Engineer: The antibody Fv covers a helix and a neighbouring loop and strand on a PilZ domain-containing protein.

The target: MIELRKSPRITVTWRAGVKLPDGKLVLAKLVNISAEGVLLHTTENLIPQRSYPMLIEIPGIFQESQIYKVSCKGTIRHAILSGEVYHVGIQLSEMSELHTELVTAWISKTAHLS

The starting Fv: VH: QVQLQESGPGLVKPSETLSLTCTVSGFSDEEYSWHWVRQAPGKGLEWLGVIDHEETTNYNTPFTSRLTISVDTSKNQFSLKLSSVTAADTAVYYCARSRPTYIDHWGQGTLVTVSS VL: EIVLTQSPDFQSVTPKEKVTITCRASQSVGRVLHWYQQKPDQSPKLLIKHASTLHSGIPSRFSGSGSGTDFTLTINSLEAEDAATYYCQQGSSYPWTFGQGTKLEIK

Folding the sequences together gives this model.
């Protein structure tokens, strides 16, 4: 068996926003995350191959009431309607080193549980 | 690139308060955390505590009643106060910056001796 | 509190040999286990983060492995400049804790 995944994903329940060109903020639930991407659930159709500014709220490793405001860019890779909710696969970019380490820290903390 | 430098008295009398300041070049509004770690002569590293970007502190258990860590962003500084010191508090004191789970920059360290 | 126990406490080694240092955690830390090197009269410096990731600028002769409770730091071809004390640190929960240290000396 060839292991093709290099970036483990963790299941989360975090909040995210996607900023559209008209200034509208699309609110979404982040349902999993890896070093390279996220899966969102949202009621808005986001168009594949477009990139948008994003804000992800990531809780602190030690204190869930502590919130990091993670600014990045998201490129829509796919959006699949399931019921009334779009399942949107997004590739992340333009994340600061500090915020990249925060995501890595969450993955590291949960890695041995799988 | 961030640099950290400890300053303060090198000699403190027993029962008094040890007070140190860490001056940070490259201090930013980013969500780093700021730590104090000490090392008694010939001994290992001992984590004292942290102040995070929301100014929430966490102190190692033996120090919760004696330790205060604070930050002054207008001066690019954070500080340590350790009250009621004894000879057991003699150590090199390091200030440090951390990423979420590890220290990425250490100060040079300053020796504090607690002696009559 | 998570206790980290290193082994050995000290080791005298010949240049070019392989050195293995272990760190055992009293409870799982996932991969949130990091290694520091401290040379005499110097501040510690980060070597390895997240169990196995080399920090920028660290020579490739250093490597790390493990997850959960059992971790290993390896120096594949020891150099004289590697004489130092090595510490593991867990960042999984507060208080952060360090291992007691492993001192390497050169024969």
């Amino acid at each position: 068996m060839i292991e093709l995944r290099k970036s483990p994903r963790i299941t989360v329940t975090w909040r995210a926003g996607v900023k559209l060109p008209d200034g509208k903020l699309v609110l979404a639930k982040l349902v999993n995350i890896s070093a390279e991407g996220v899966l969102l659930h949202t009621t808005e159709n986001l168009i594949p191959q477009r990139s948008y500014p994003m804000l992800i709220e990531i809780p602190g490793i030690f204190q869930e009431s502590q919130i990091y405001k993670v600014s990045c860019k998201g490129t829509i890779r796919h959006a699949i309607l399931s019921g009334e909710v779009y399942h949107v696969g997004i590739q992340l970019s333009e994340m600061s080193e500090l915020h990249t380490e925060l995501v890595t820290a969450w993955i590291s903390k949960t890695a041995h549980l799988s | 690139q961030v640099q950290l430098q400890e300053s303060g008295p090198g000699l403190v009398k027993p029962s008094e308060t040890l007070s140190l300041t860490c001056t940070v070049s490259g201090f930013s509004d980013e969500e780093y955390s700021w730590h104090w770690v000490r090392q008694a002569p010939g001994k290992g590293l001992e984590w004292l505590g942290v102040i995070d970007h929301e100014e929430t502190t966490n102190y190692n258990t033996p120090f919760t009643s004696r330790l205060t860590i604070s930050v002054d962003t207008s001066k690019n500084q954070f500080s340590l106060k350790l009250s009621s010191v004894t000879a057991a508090d003699t150590a090199v004191y390091y200030c440090a910056r951390s990423r979420p789970t590890y220290i990425d920059h250490w100060g040079q360290g300053t020796l504090v001796t607690v002696s009559s | 509190e998570i206790v980290l126990t290193q082994s050995p406490d000290f080791q005298s080694v010949t240049p070019k040999e392989k050195v293995t240092i272990t760190c055992r955690a009293s409870q799982s830390v996932g991969r949130v286990l990091h290694w520091y090197q401290q040379k005499p009269d110097q501040s510690p410096k980060l070597l390895i983060k997240h169990a196995s990731t080399l920090h920028s600028g660290i020579p490739s002769r250093f490597s790390g492995s493990g997850s959960g409770t059992d971790f290993t730091l390896t120096i594949n071809s020891l150099e004289a400049e590697d004489a130092a004390t090595y510490y593991c640190q867990q960042g999984s929960s507060y208080p952060w804790t360090f291992g007691q240290g492993t001192k390497l000396e050169i024969k």

How does it sit on that surface?

Analyst: The heavy chain meets Q66, Y68 and the helix around L98 and E101. The light chain follows the helix from E101 to A111 and covers loop residue F62. Target residues have no prefix; antibody residues take H: or L:, numbered sequentially along each chain. All structures and binding effects here are computed, not measured.

Engineer: What does L:G91E in CDR-L3 do?

Analyst: It is predicted to bind far more weakly. The glycine only grazes F62, and the glutamate variant has no reliable pose. There may be too little room for a large side chain.

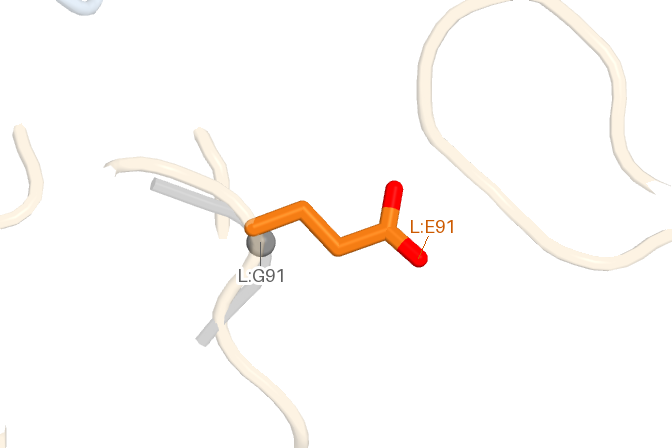
L:G91E, with the old residue gray and the new orange; target residues, blue in other close-ups, are too distant to appear. These views use one predicted model apiece and draw its polar contacts as dashes; some don't hold up in repeat predictions, and the text doesn't count them.

Engineer: And L:G30A+L:V32W in CDR-L1?

Analyst: That comes out behind in the prediction. The alanine reaches H112, while the tryptophan keeps K109 but trades the valine's S108 contact for I61 and A105. L:R31 loses its backbone hydrogen bond to S108, suggesting that added bulk shifts the loop, though either swap could be responsible.

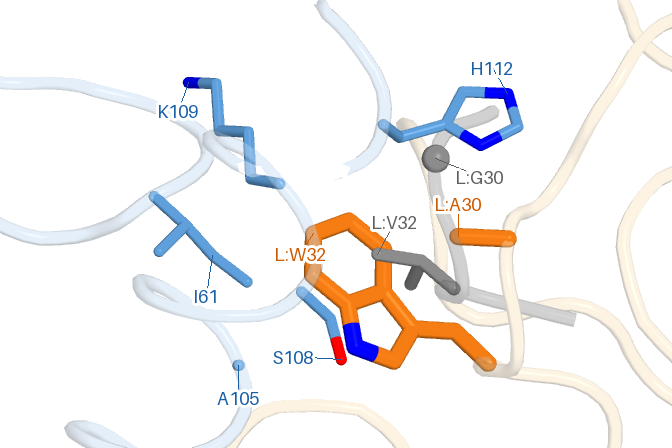
L:G30A+L:V32W beside I61, A105, S108, K109 and H112.

Engineer: What about L:V32Y alone?

Analyst: It is expected to be a much weaker binder. Valine rests against S108 and K109, whereas tyrosine yields no dependable pose. Both aromatics may be too large for this spot on the helix.

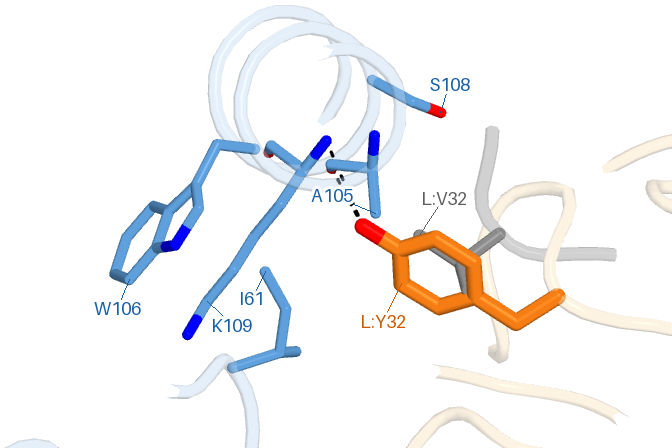
L:V32Y with I61, A105, W106, S108 and K109.

Engineer: How does H:R99P in CDR-H3 fare?

Analyst: It is predicted to bind more tightly and becomes the baseline for further swaps. The arginine's salt bridge to E97 goes, but proline lies against E101, and H:P100 gains A105. A stiffer loop may settle better on the helix.

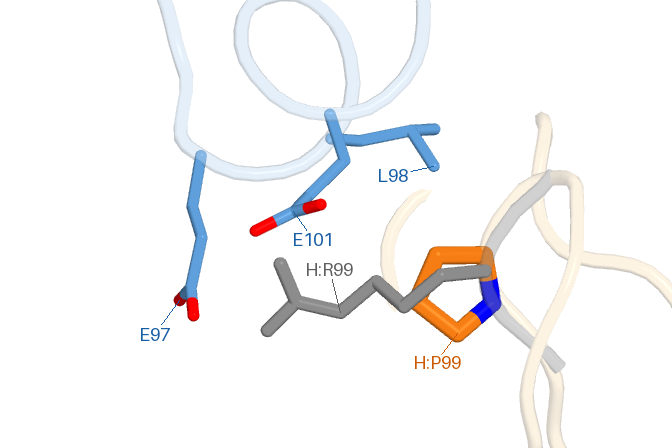
H:R99P near E97, L98 and E101.

Engineer: And L:H50I in CDR-L2?

Analyst: That is predicted to weaken binding. Isoleucine still touches T104 and S108 but cannot make the histidine's hydrogen bonds to E101 and S108. These polar partners seem to matter, despite new heavy-chain hydrogen bonds elsewhere.

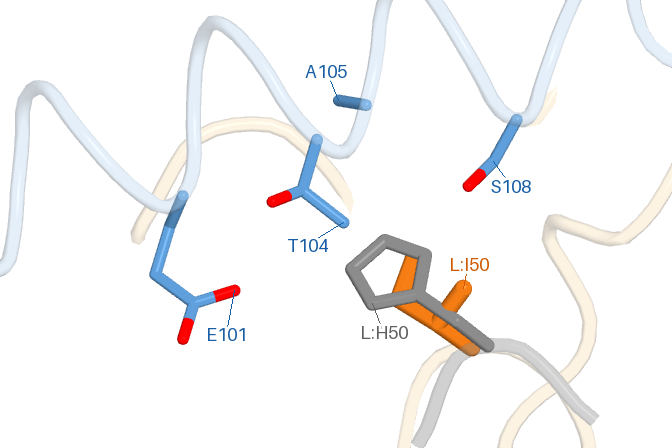
L:H50I facing E101, T104, A105 and S108.

Engineer: What happens with L:Y94R+L:W96F in CDR-L3?

Analyst: The pair comes out ahead in the prediction and joins the baseline. Both positions contact F62 before and after, and H:E54 stops packing against Q66. Those contacts don't explain the gain, and neither swap can be credited alone.

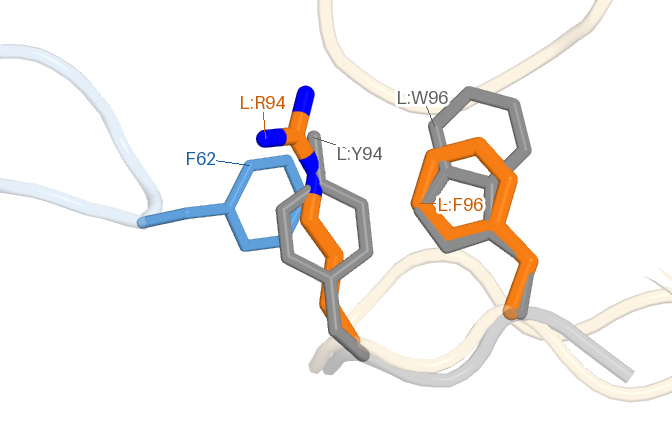
L:Y94R+L:W96F around F62.

Engineer: And H:D29N in CDR-H1?

Analyst: Predicted binding is about the same, so the baseline stays. Aspartate leans on L98 and the neutral asparagine only brushes it, suggesting that neither the charge nor that contact contributes much.

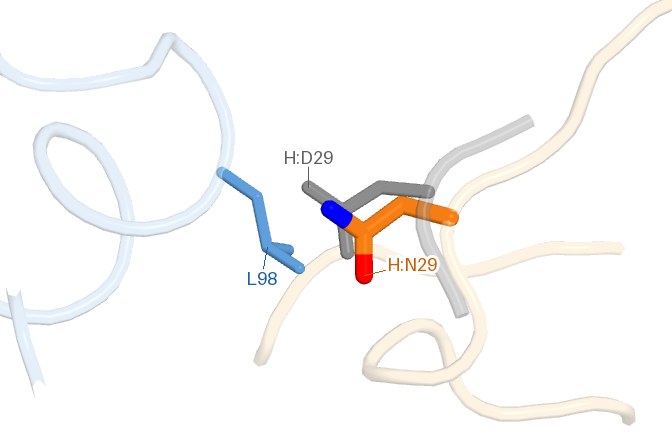
H:D29N next to L98.

Engineer: What about H:E31D in the same loop?

Analyst: It comes out level in the prediction and isn't kept. The shorter acid still touches Y68 and L98 and hydrogen-bonds to H99, so either length seems to serve.

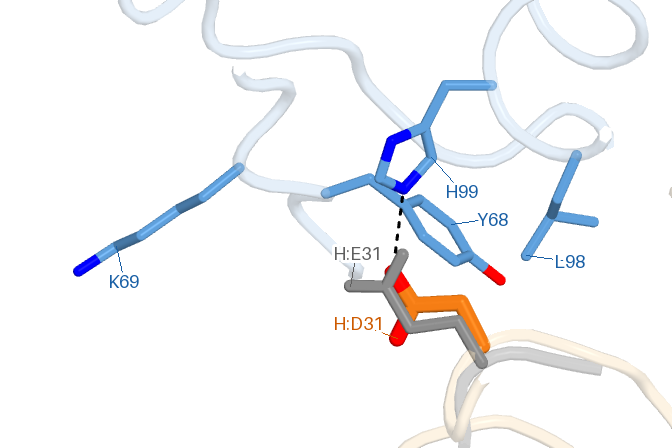
H:E31D with Y68, K69, L98 and H99.

Engineer: How about H:Y32P+L:R31K, in CDR-H1 and CDR-L1?

Analyst: This variant is expected to be a weaker binder. Proline retains the tyrosine's L98 contact, while lysine keeps the backbone hydrogen bond to S108 and adds A111. The contacts offer no explanation; proline might strain its loop, but the swaps aren't separated.

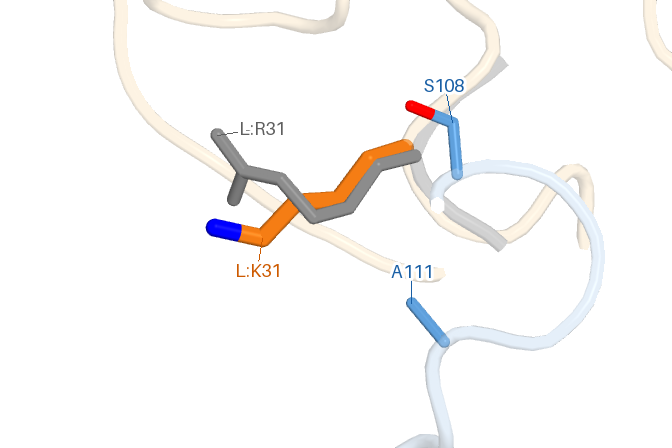
L:R31K alongside S108 and A111.

Engineer: And H:D29L+H:Y32V, both in CDR-H1?

Analyst: The prediction hardly moves, and the baseline stands. Leucine loses the aspartate's L98 contact and H:E31 loses Y68, but valine takes the tyrosine's place against L98. That hydrophobic contact apparently needs no ring.

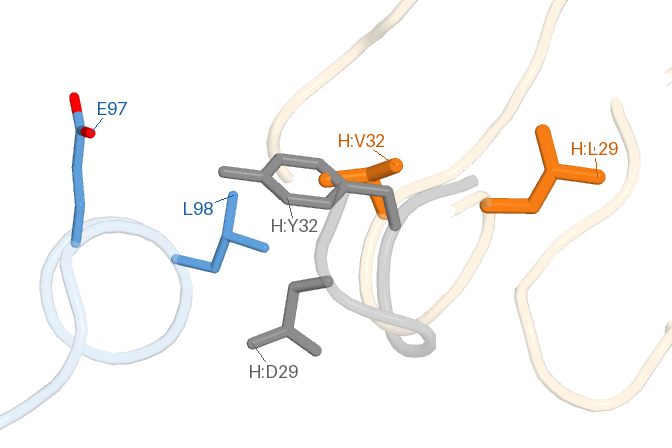
H:D29L+H:Y32V near E97 and L98.

Engineer: What does H:D29G do?

Analyst: It is predicted to bind about as well, and isn't adopted. Removing the side chain removes its L98 contact, further evidence that this position is peripheral.

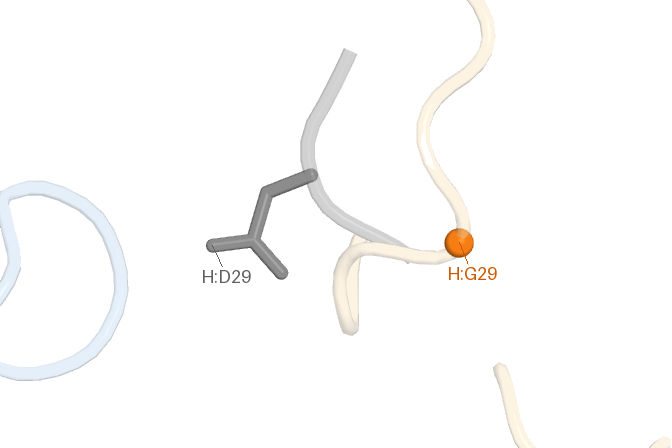
H:D29G, with the old binder overlaid on the new pose and no target residue near enough to draw.

Engineer: And L:G91L+L:R94K in CDR-L3?

Analyst: It falls far behind in the prediction. Leucine presses on F62, which glycine only skimmed, while lysine nearly loses the arginine's contact there. E101 also loses its packing with H:P99 and its hydrogen bond from L:H50. Given L:G91E, crowding is plausible, although the lysine may contribute.

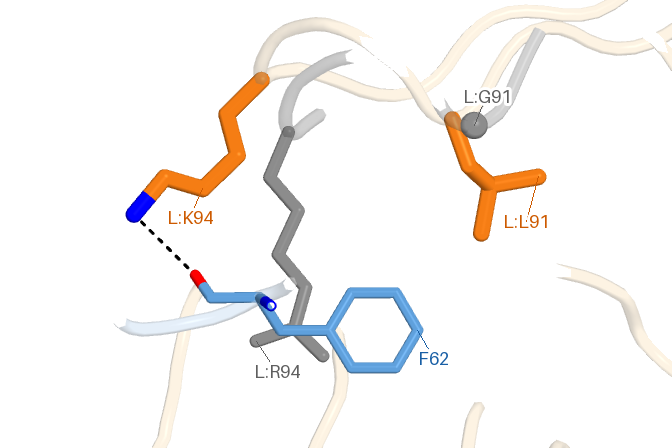
L:G91L+L:R94K around F62, with the old binder overlaid on the new pose.

Engineer: What about H:H53F+H:P99L, in CDR-H2 and CDR-H3?

Analyst: Expected binding is essentially unchanged, so neither carries forward. Phenylalanine keeps the histidine's packing against Q66 and Y68 without its Q66 hydrogen bond. Leucine keeps E101 and adds L98. Unless the swaps offset each other, proline's rigidity isn't essential.

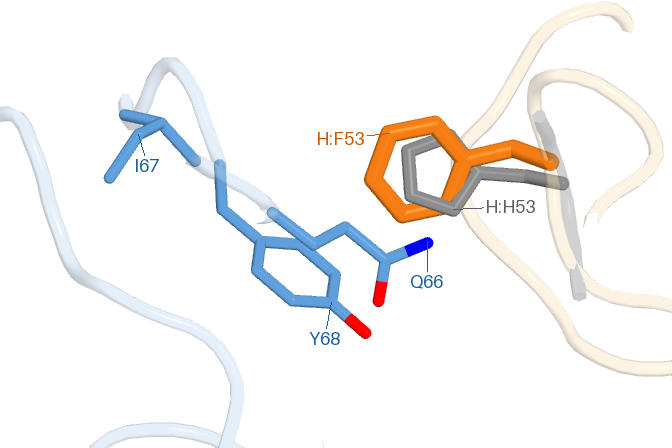
H:H53F beside Q66, I67 and Y68.

Engineer: And H:P100F in CDR-H3?

Analyst: It is predicted to strengthen binding and enters the baseline. Proline touches E101, L102 and A105; phenylalanine gives up A105 but adds Y68 and L98. The ring probably fills a hydrophobic patch between strand and helix. H:D52 and H:E54 also gain contacts with Q66.

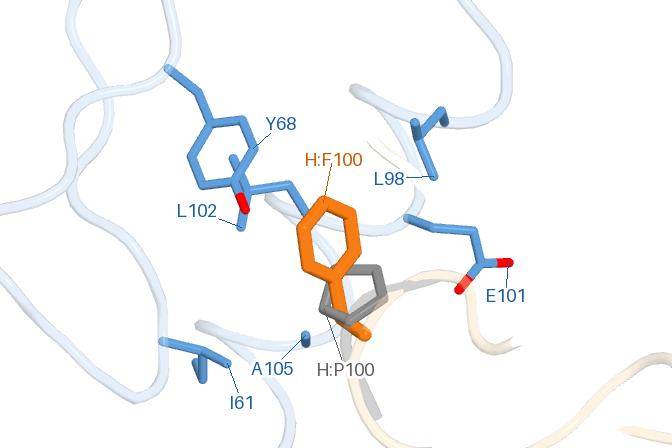
H:P100F among I61, Y68, L98, E101, L102 and A105.

Engineer: How does H:D52E+H:P99Y, in CDR-H2 and CDR-H3, fare?

Analyst: It is predicted to bind more weakly. The longer acid loses the Q66 hydrogen bond and finds no stable partner. Tyrosine keeps E101, adds L98 and hydrogen-bonds to E97, so extra contacts don't guarantee improvement. Either swap could carry the cost.

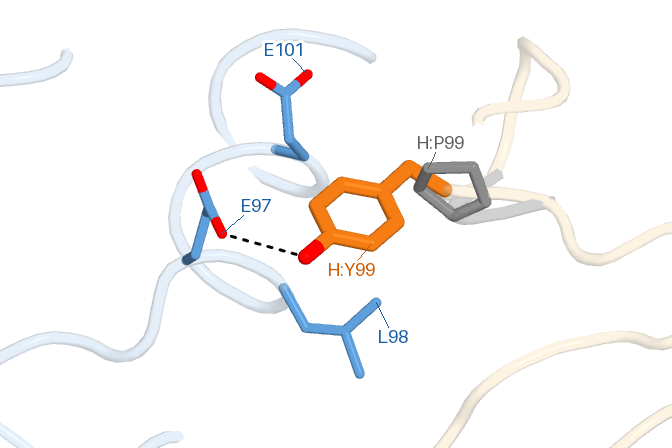
H:P99Y with E97, L98 and E101.

Engineer: And H:E54H in CDR-H2?

Analyst: It ties in the prediction, leaving the baseline in place. Like glutamate, histidine lies against Q66 and hydrogen-bonds to it, though H:D52 loses its own bond there.

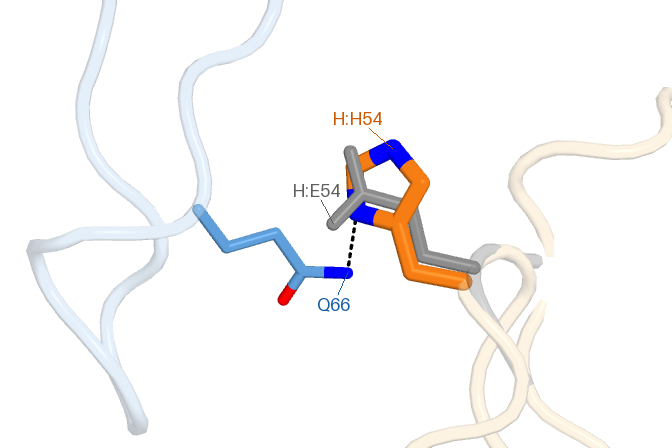
H:E54H next to Q66.

Engineer: What about H:E54S?

Analyst: Predicted binding is again similar, and glutamate stays. Serine keeps the Q66 hydrogen bond without the packing, while H:H53 replaces H:D52 as another hydrogen-bond partner. Q66 seems to accept several polar arrangements.

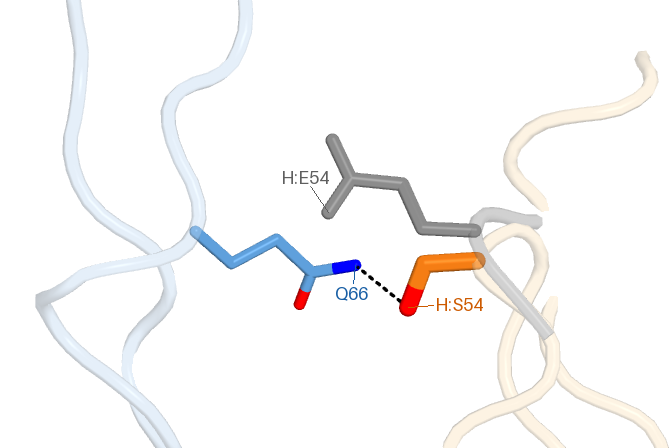
H:E54S facing Q66.

Engineer: Which design is best overall?

Analyst: The one carrying H:R99P+H:P100F+L:Y94R+L:W96F, which is predicted to bind far more tightly than the start, with a confidently modelled interface.

Its sequence: VH: QVQLQESGPGLVKPSETLSLTCTVSGFSDEEYSWHWVRQAPGKGLEWLGVIDHEETTNYNTPFTSRLTISVDTSKNQFSLKLSSVTAADTAVYYCARSPFTYIDHWGQGTLVTVSS VL: EIVLTQSPDFQSVTPKEKVTITCRASQSVGRVLHWYQQKPDQSPKLLIKHASTLHSGIPSRFSGSGSGTDFTLTINSLEAEDAATYYCQQGSSRPFTFGQGTKLEIK

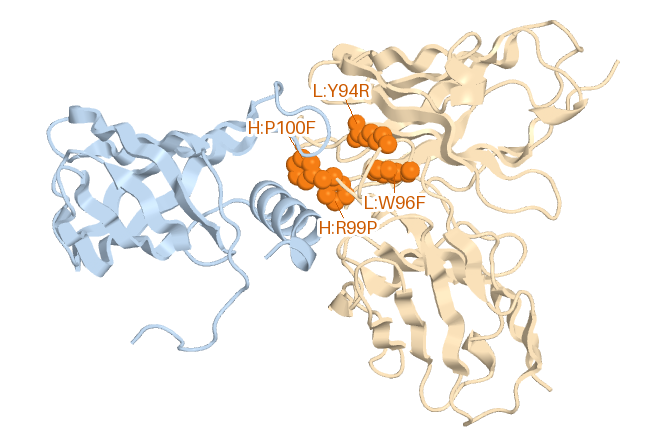
The final complex, with the target pale blue, the binder pale orange and the changed side chains as orange spheres.

Engineer: So what does this target want from a binder?

Analyst: The predictions favor an aromatic ring at H:100, spanning Y68, L98 and L102, beside a nonpolar residue at H:99, proline or perhaps leucine. Around F62, they favor L:R94 and L:F96 together, with glycine at L:91. The helix's polar groups appear to need polar partners: L:H50 bonds to E101 and S108, while H:Y102 and L:K49, neither varied, also engage E101. Compact L:V32 sits beside the backbone bond from L:R31 to S108.

Either acid serves at H:31 against H99, and H:29 and H:54 tolerate varied side chains. The predictions argue against bulk at L:91, large aromatics at L:32 and losing the hydrogen bonds of L:H50. The pairs H:Y32P+L:R31K and H:D52E+H:P99Y are also best avoided, even though each brings new contacts.